The target was a DUF4404 domain-containing protein from Verrucomicrobiota: MIEDRIQQIEARLKESARIPGPAREELLSLLAALKAEVGTLDRKHEEDARSIAGFVDASAHEATRAEKQPKLAEAALNGLTASVESFEASHPKLAEVVNQIAVRLSNMGL

The starting binder was an antibody Fv: VH: QVQLQESGPGLVKPSETLSLTCTVSGGSIDYYIWSWIRQPPGKGLEWIGYIQVDEGPNYNPSLKSRVTISVDTSKKQFSLKLSSVTAADTAVYYCARGLGYFYPSGAFIWGQGTMVTVSS VL: QSALTQPASVSGSPGQSITISCTGTSSDIGGYDSVSWYQQHPGKAPKFMIYDVSNRRSGVSNRFSGSKSGNTASLTISGLQAEDEADYYCSSRADDKTVAFGGGTKLTVL

Computed backbone of the complex, before any changes:
């Protein structure tokens, strides 16, 4: 389920005409890394991983839409901030991947 | 675990340049906001500026004419230079790390701080 | 640069609740959901407590809560304890790419 949602995000990024080719390739690489890190989490973290995928999805949507909505973009990126805070001590690689995704999405027009 | 450590001279003469380095260990230098904050003795916190590797620096407007913040990614260090110092620049100087898209409000990890005294 | 306004001092008794205010403008607190709160004991570096208005950093007691209304952010400490005696600072994103700090509030536990 979570891996399926990440795959759906990847598919939307591959089809988006609004993403420059180099940025698209980097985001796809980071999403593959995210899928790998989420796949190593214990069952106890399933709800947290679902939240991460949801905030990545929302952030990707807000970064790629034509008519920007600054408050929605801020809310989505704040969700990623909370995710990084929650996992940095116990899962530093996951937190770093999430932060890198957020930076790249933010730089695309947020 | 990420740790930050300030280093540099504890005493600087008036009119000279204060120069500090923050060494980052246990994590990446990329994709974060790297900040300098200071606190004069007995006073509050003052933001000096930050740098993000891909985006360059942003400075407190009141200090901008005297401040340079830079990053050395190969050494995992970022630095502060404050020119033309006076006694008013005497403070504890902190380096700090924030998230890379989390412009410019919070710093999640702080160094221990280093006291810099400006005196003849 | 605009500064955020905090009361110079606040006091309370053990077990009580207290609130520390942090007032800015529509260009900082009113314009962004990027308020942070720091606790500083004498001789120590500031401890990052609250980010993005109301999110507690991992390991921070749920006795600490943050909120905002209009141009004013608030830190509320319930069940006040002697170790809460410290200086408290707020900060906020100001304009697009600058930071404003409050002047600090000394909390005394009587």

The site lay on the target's helices between K71 and S106, a mix of nonpolar, polar and charged side chains. Binder residues are marked HC (heavy chain) or LC (light chain) and numbered sequentially along each chain; unmarked residues are the target's. Every structure and binding outcome was computed, and none was measured. Each design was compared with the baseline, the best design up to that point.

## Design 1: HC L99I

HC L99I, in CDR-H3, replaced a leucine whose contacts were unknown, since the starting Fv could not be placed reliably. The prediction was for probably tighter binding, and this became the baseline. The isoleucine rested against T81 and V84. Its earlier branching may have suited that helical surface better.

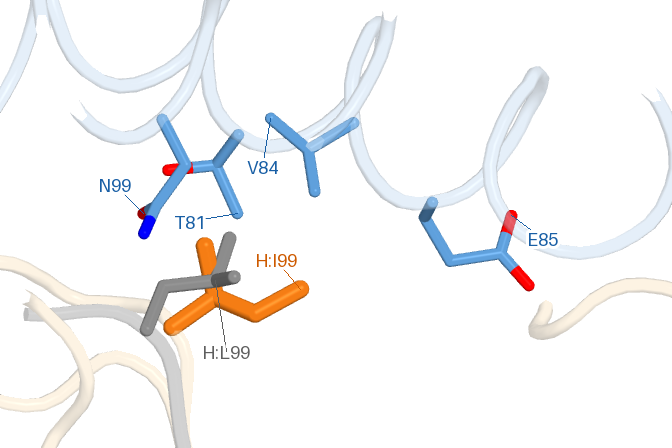
HC L99I near T81, V84, E85 and N99, with the old side chain gray, the new one orange and target residues blue. Dashes in these pictures mark polar contacts in a single prediction; some don't hold up in repeat predictions, and the text doesn't count them.

## Design 2: HC Y31I

HC Y31I removed a CDR-H1 tyrosine that hydrogen-bonded to E26 and R104, lay against Q100, V103 and R104, and bonded through its backbone to N99. The binder was expected to bind far less tightly, and the baseline stayed. No reliable pose emerged. Isoleucine presumably lacked the reach and polar tip to replace the phenol.

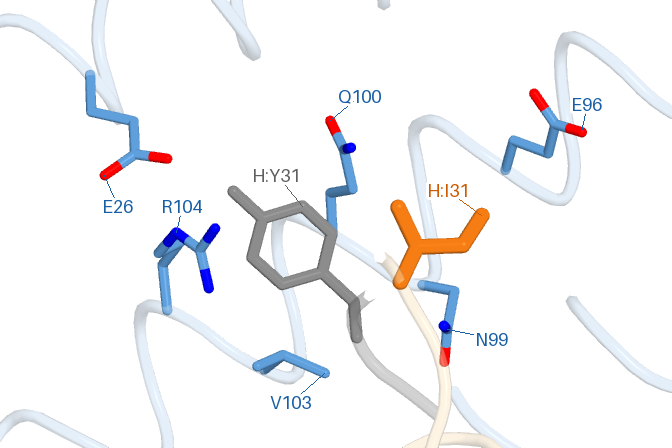
HC Y31I near E26, N99, Q100, V103 and R104.

## Design 3: HC Y101F

HC Y101F took the hydroxyl from a CDR-H3 ring touching A102 and V103. The modelled grip was about the same, so the substitution was not kept. Phenylalanine also reached L80 and T81, but HC Y31 lost E26 and V103, and HC E55 lost N107. Gains and losses may have cancelled.

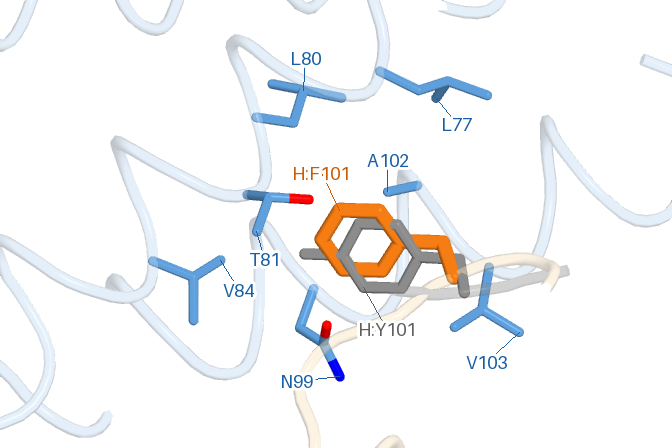
HC Y101F near L80, T81, A102 and V103.

## Design 4: HC Y31F + HC S105N

HC Y31F altered the tyrosine bonded to E26 and R104, while HC S105N enlarged a CDR-H3 serine that grazed N78 and T81. Predicted binding was severely impaired, and both were dropped. The complex could no longer be modelled with confidence. The missing hydroxyl or crowding by asparagine could have been responsible.

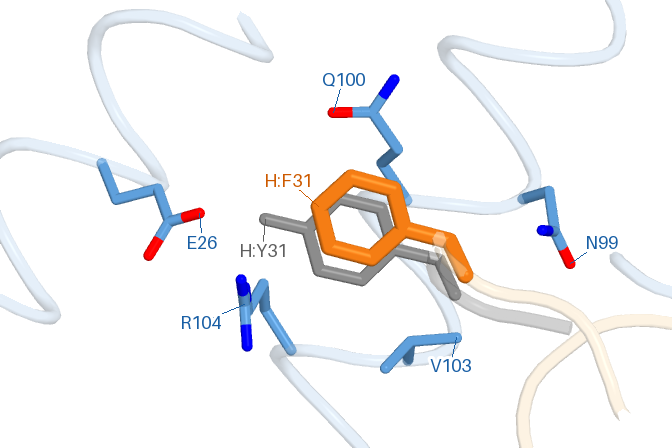
HC Y31F near E26, N99, Q100, V103 and R104.

## Design 5: HC F102I

HC F102I replaced a CDR-H3 ring that leaned on S106. The design was predicted to be tighter and became the baseline. Isoleucine met L77 instead, while HC E55 lost N107. A nonpolar partner may have helped, although the contact did not persist in later models.

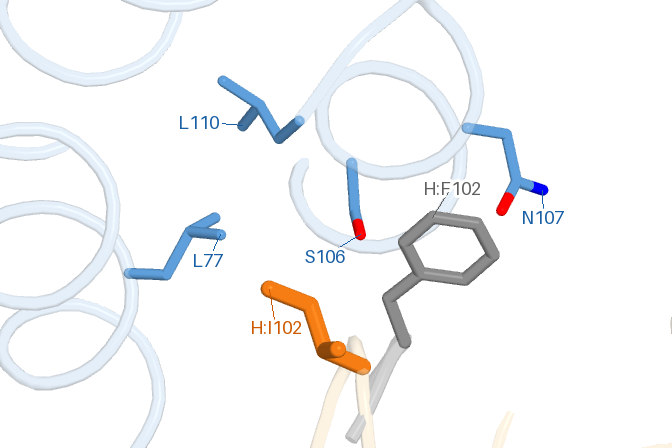
HC F102I near L77, S106, N107 and L110.

## Design 6: HC S28G + HC I102R

HC S28G trimmed a CDR-H1 serine that brushed E96, and HC I102R put a charge on the position touching L77. The binder was expected to bind less tightly, and neither was kept. Glycine still brushed E96; arginine only skimmed S106 and L110, and HC Y101 gained contact with S106. Losing L77 was a plausible cost, as was added flexibility from glycine.

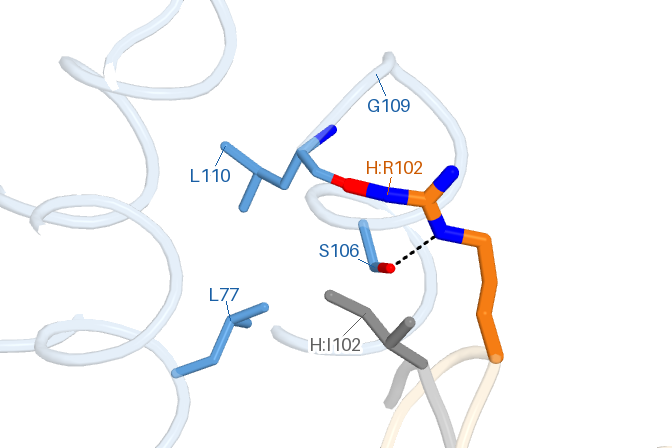
HC I102R near L77, S106 and L110.

## Design 7: HC Y101W + LC Y51R + LC D52V

HC Y101W enlarged a ring that now touched L77, L80, T81, A102 and V103 and hydrogen-bonded to N99 and, by its backbone, S106. LC Y51R replaced a framework tyrosine lying on T81, A82 and E85, and LC D52V a CDR-L2 aspartate beside N78. The modelled grip was far looser, and the baseline held. With no dependable pose and simultaneous changes, the loss could not be assigned to any one substitution.

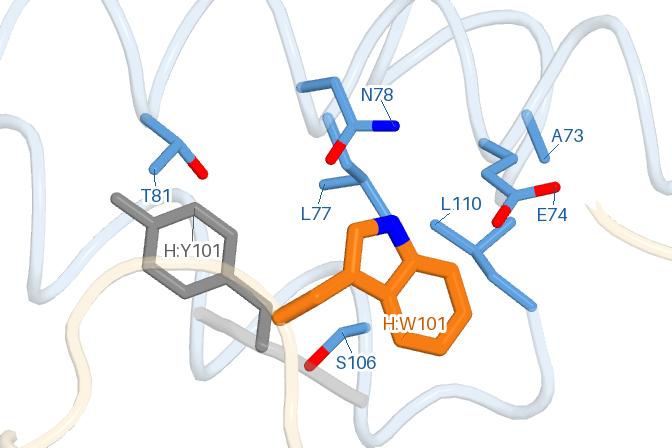
HC Y101W near L77, N78, T81 and S106.

## Design 8: HC Y32S + LC S34K

HC Y32S shrank a CDR-H1 tyrosine in light contact with E88, E96 and N99; LC S34K lengthened a CDR-L1 serine at the edge of E74. Computed binding was greatly impaired, and both were discarded. The binder's placement became uncertain. Such faint original contacts did little to explain so large a loss.

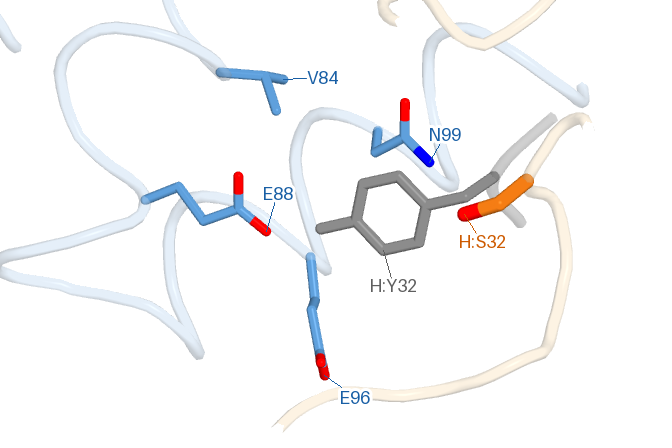
HC Y32S, laid onto the earlier design's pose, near E88, E96 and N99.

## Design 9: HC Y101F + LC R57P

HC Y101F again removed the hydroxyl, from a residue now bonded to N99 and S106. LC R57P replaced a CDR-L2 arginine resting on E85. The pair was predicted to be tighter and was carried forward. Phenylalanine kept L80, T81, N99, A102 and V103 but lost L77 and the hydrogen bonds. Proline only grazed E85, and HC E55 regained N107.

The contacts did not account for the gain. Since HC Y101F alone had been neutral, loop stiffening by proline was a candidate, but that comparison came from an earlier baseline.

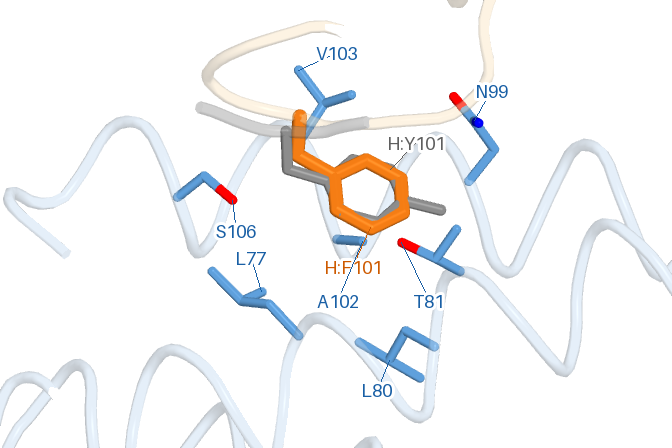
HC Y101F near L80, T81, N99, A102 and V103.

## Design 10: HC Y31T + HC F108Y + LC Y51N

HC Y31T shortened the tyrosine against Q100, HC F108Y added a hydroxyl to a CDR-H3 ring skimming T81 and E85, and LC Y51N replaced the ring on T81, A82 and E85. The binder was expected to bind much less tightly, and none was retained. No trustworthy pose was found. Removing broad tyrosine surfaces from both chains was a likely cause, though the effects were inseparable.

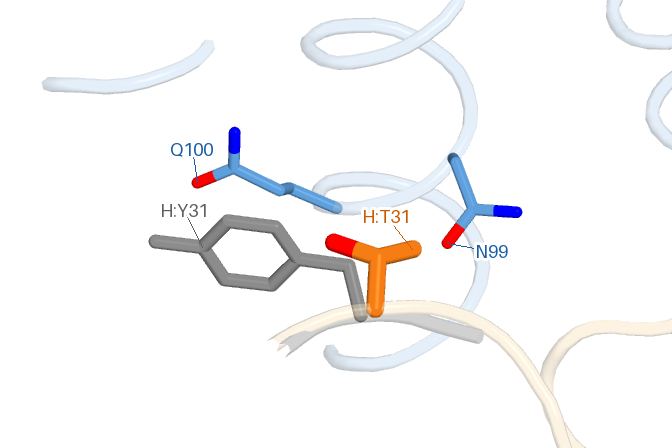
HC Y31T, laid onto the earlier design's pose, near N99 and Q100.

## Design 11: HC I102G + HC Y103R + LC G31R

All of these replaced residues in marginal contact: HC I102G near S106 and L110, HC Y103R in CDR-H3 near E74 and N78, and LC G31R in CDR-L1 near K71. The modelled grip tightened, giving a new baseline.

HC R103 lay along L77 and hydrogen-bonded to N78, a pairing suited to arginine's aliphatic stem and polar tip. HC G102 brushed V103, LC R31 bonded through its backbone to K71, and HC F101 gained V84. These apparently outweighed HC E55 losing N107 and LC K68 approaching the like-charged K71, but no substitution could be credited alone.

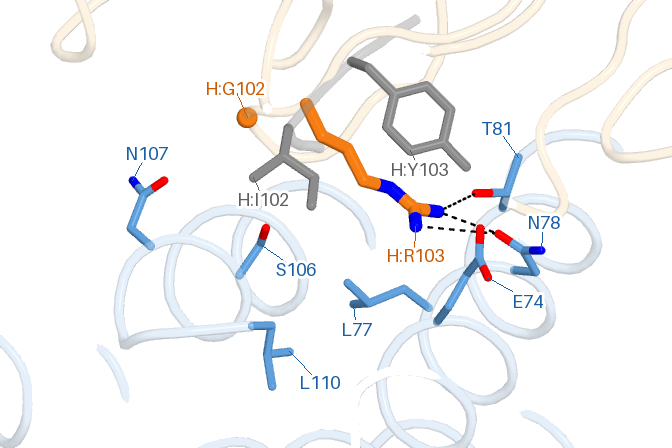
HC Y103R and HC I102G near E74, L77, N78, S106 and L110.

## Design 12: HC Y31R

HC Y31R replaced the tyrosine, which now lay against and hydrogen-bonded to N99 and Q100. Predicted binding was heavily impaired, and the tyrosine stayed. Arginine kept the backbone bond to N99 and contact with Q100, but sat close to R104, and LC D33 lost its salt bridge with K71. Charge repulsion probably added to the cost of losing a tyrosine that no tested replacement had matched.

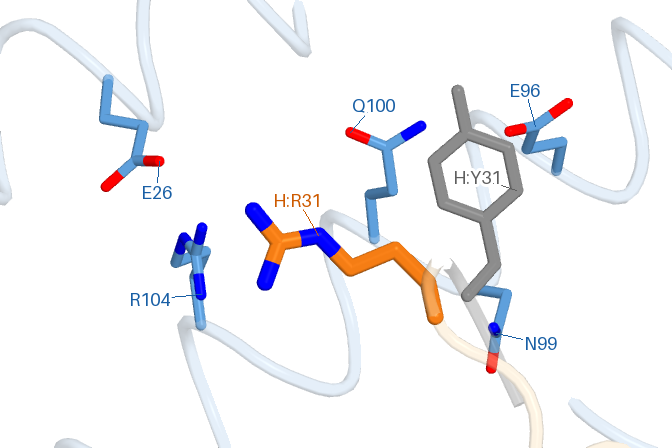
HC Y31R near N99, Q100 and R104.

## Design 13: HC Y32K

HC Y32K replaced a tyrosine that now touched and hydrogen-bonded to E88. The prediction was for much looser binding, leaving the baseline unchanged. The binder had no well-defined position. Although lysine complements glutamate in charge, the rigid ring seemed to matter more, consistent with the earlier design containing serine here.

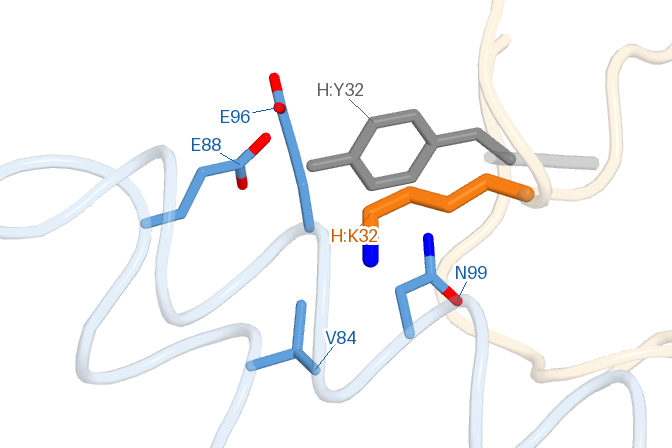
HC Y32K, laid onto the earlier design's pose, near V84, E88 and N99.

## Design 14: LC S34R

LC S34R enlarged the serine bordering E74. The binder was expected to bind far less tightly, and the substitution was dropped. Arginine formed a salt bridge with E74 and a hydrogen bond to N78; LC R93 also paired with E74, and HC R103 bonded to the L110 backbone. However, HC F101 lost V84 and HC R103 lost L77. A long cation here, as in the design with lysine, may have disturbed the seating of CDR-H3.

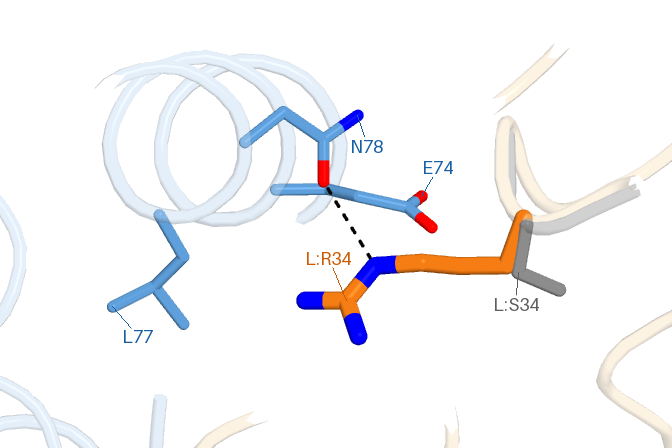
LC S34R near E74, L77 and N78.

## Design 15: HC F101W

HC F101W enlarged the ring contacting L77, L80, T81, V84, N99, A102 and V103, whose backbone bonded to S106. The modelled grip was tighter, and this became the baseline. Tryptophan kept those packing partners and hydrogen-bonded to N99, as did HC Y32. The S106 bond disappeared, along with bonds from HC Y31 to N99 and HC E55 to N107.

The indole probably filled this largely nonpolar patch more completely while offering a donor. Its success suggested that the light-chain substitutions, or the different background, had hurt design 7.

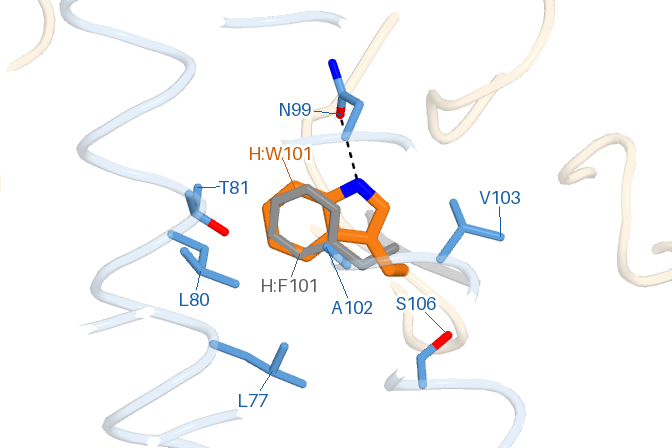
HC F101W near L77, L80, T81, N99, A102 and V103.

## Design 16: LC S58P

LC S58P replaced a CDR-L2 serine that hydrogen-bonded to E85 through both backbone and side chain. Computed binding was sharply impaired, and serine was retained. No reliable complex emerged. Proline has neither a backbone NH nor a hydroxyl, so it presumably left the carboxylate without these donors.

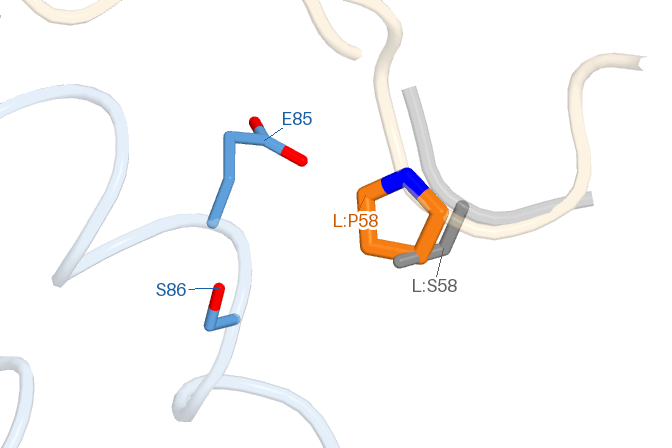
LC S58P near E85 and S86.

## Design 17: HC R103S

HC R103S shortened the arginine that lay along L77 and hydrogen-bonded to N78 and T81. Much looser binding was predicted, and the baseline stood. Serine made no lasting contact, apparently being too short. HC Y31 shifted from packing against E96 and N99 toward R104, and HC Y32 lost its bond to E88.

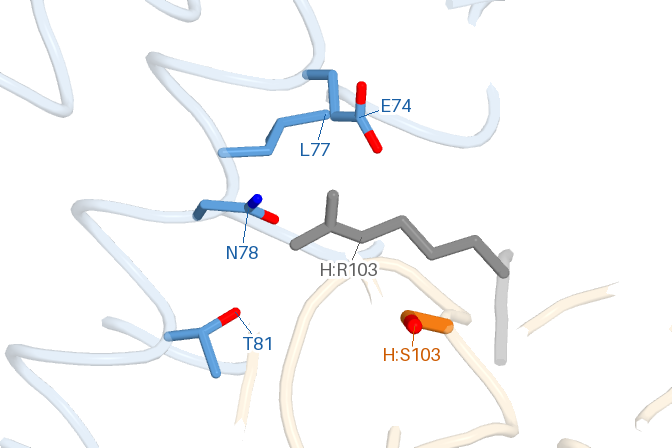
HC R103S near E74, L77, N78 and T81.

## The resulting interface

Design 15 was the best overall, with a confidently modelled interface and far better predicted binding than the start. It carried HC L99I + HC Y101W + HC F102G + HC Y103R + LC G31R + LC R57P.

Its sequence was: VH: QVQLQESGPGLVKPSETLSLTCTVSGGSIDYYIWSWIRQPPGKGLEWIGYIQVDEGPNYNPSLKSRVTISVDTSKKQFSLKLSSVTAADTAVYYCARGIGWGRPSGAFIWGQGTMVTVSS VL: QSALTQPASVSGSPGQSITISCTGTSSDIGRYDSVSWYQQHPGKAPKFMIYDVSNRPSGVSNRFSGSKSGNTASLTISGLQAEDEADYYCSSRADDKTVAFGGGTKLTVL

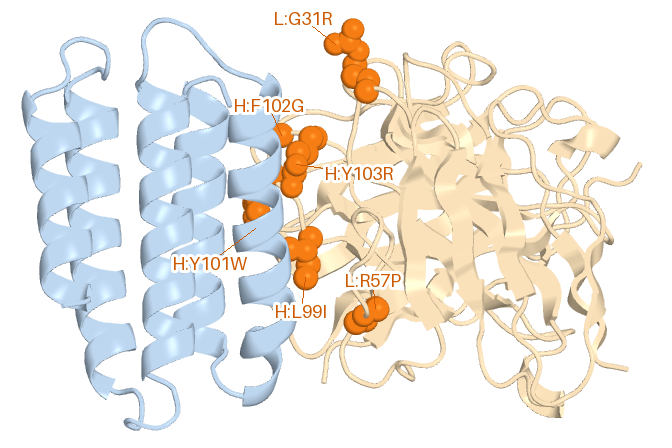
The whole final complex, with the target pale blue, the binder pale orange and side chains that differ from the start as orange spheres.

The predictions favored a large aromatic, best of all tryptophan, at HC 101 against L77, L80, V84, A102 and V103, with isoleucine at HC 99 covering T81 and V84. They favored arginine's reach at HC 103 toward L77, N78 and T81, tyrosines at HC 31 and HC 32 around E88, N99 and Q100, and serine's donors at LC 58 for E85. LC Y51 lay over T81, A82 and E85, though it was never changed alone. Salt bridges from HC D54 to R104, HC R97 to E88 and LC D33 to K71 completed the modelled interface but went untested.

The predictions disfavored replacing either CDR-H1 tyrosine, placing a positive charge beside R104, putting a long cation at LC 34, and introducing proline where the backbone donated a hydrogen bond. Adding charge near an acidic residue did not compensate for lost packing.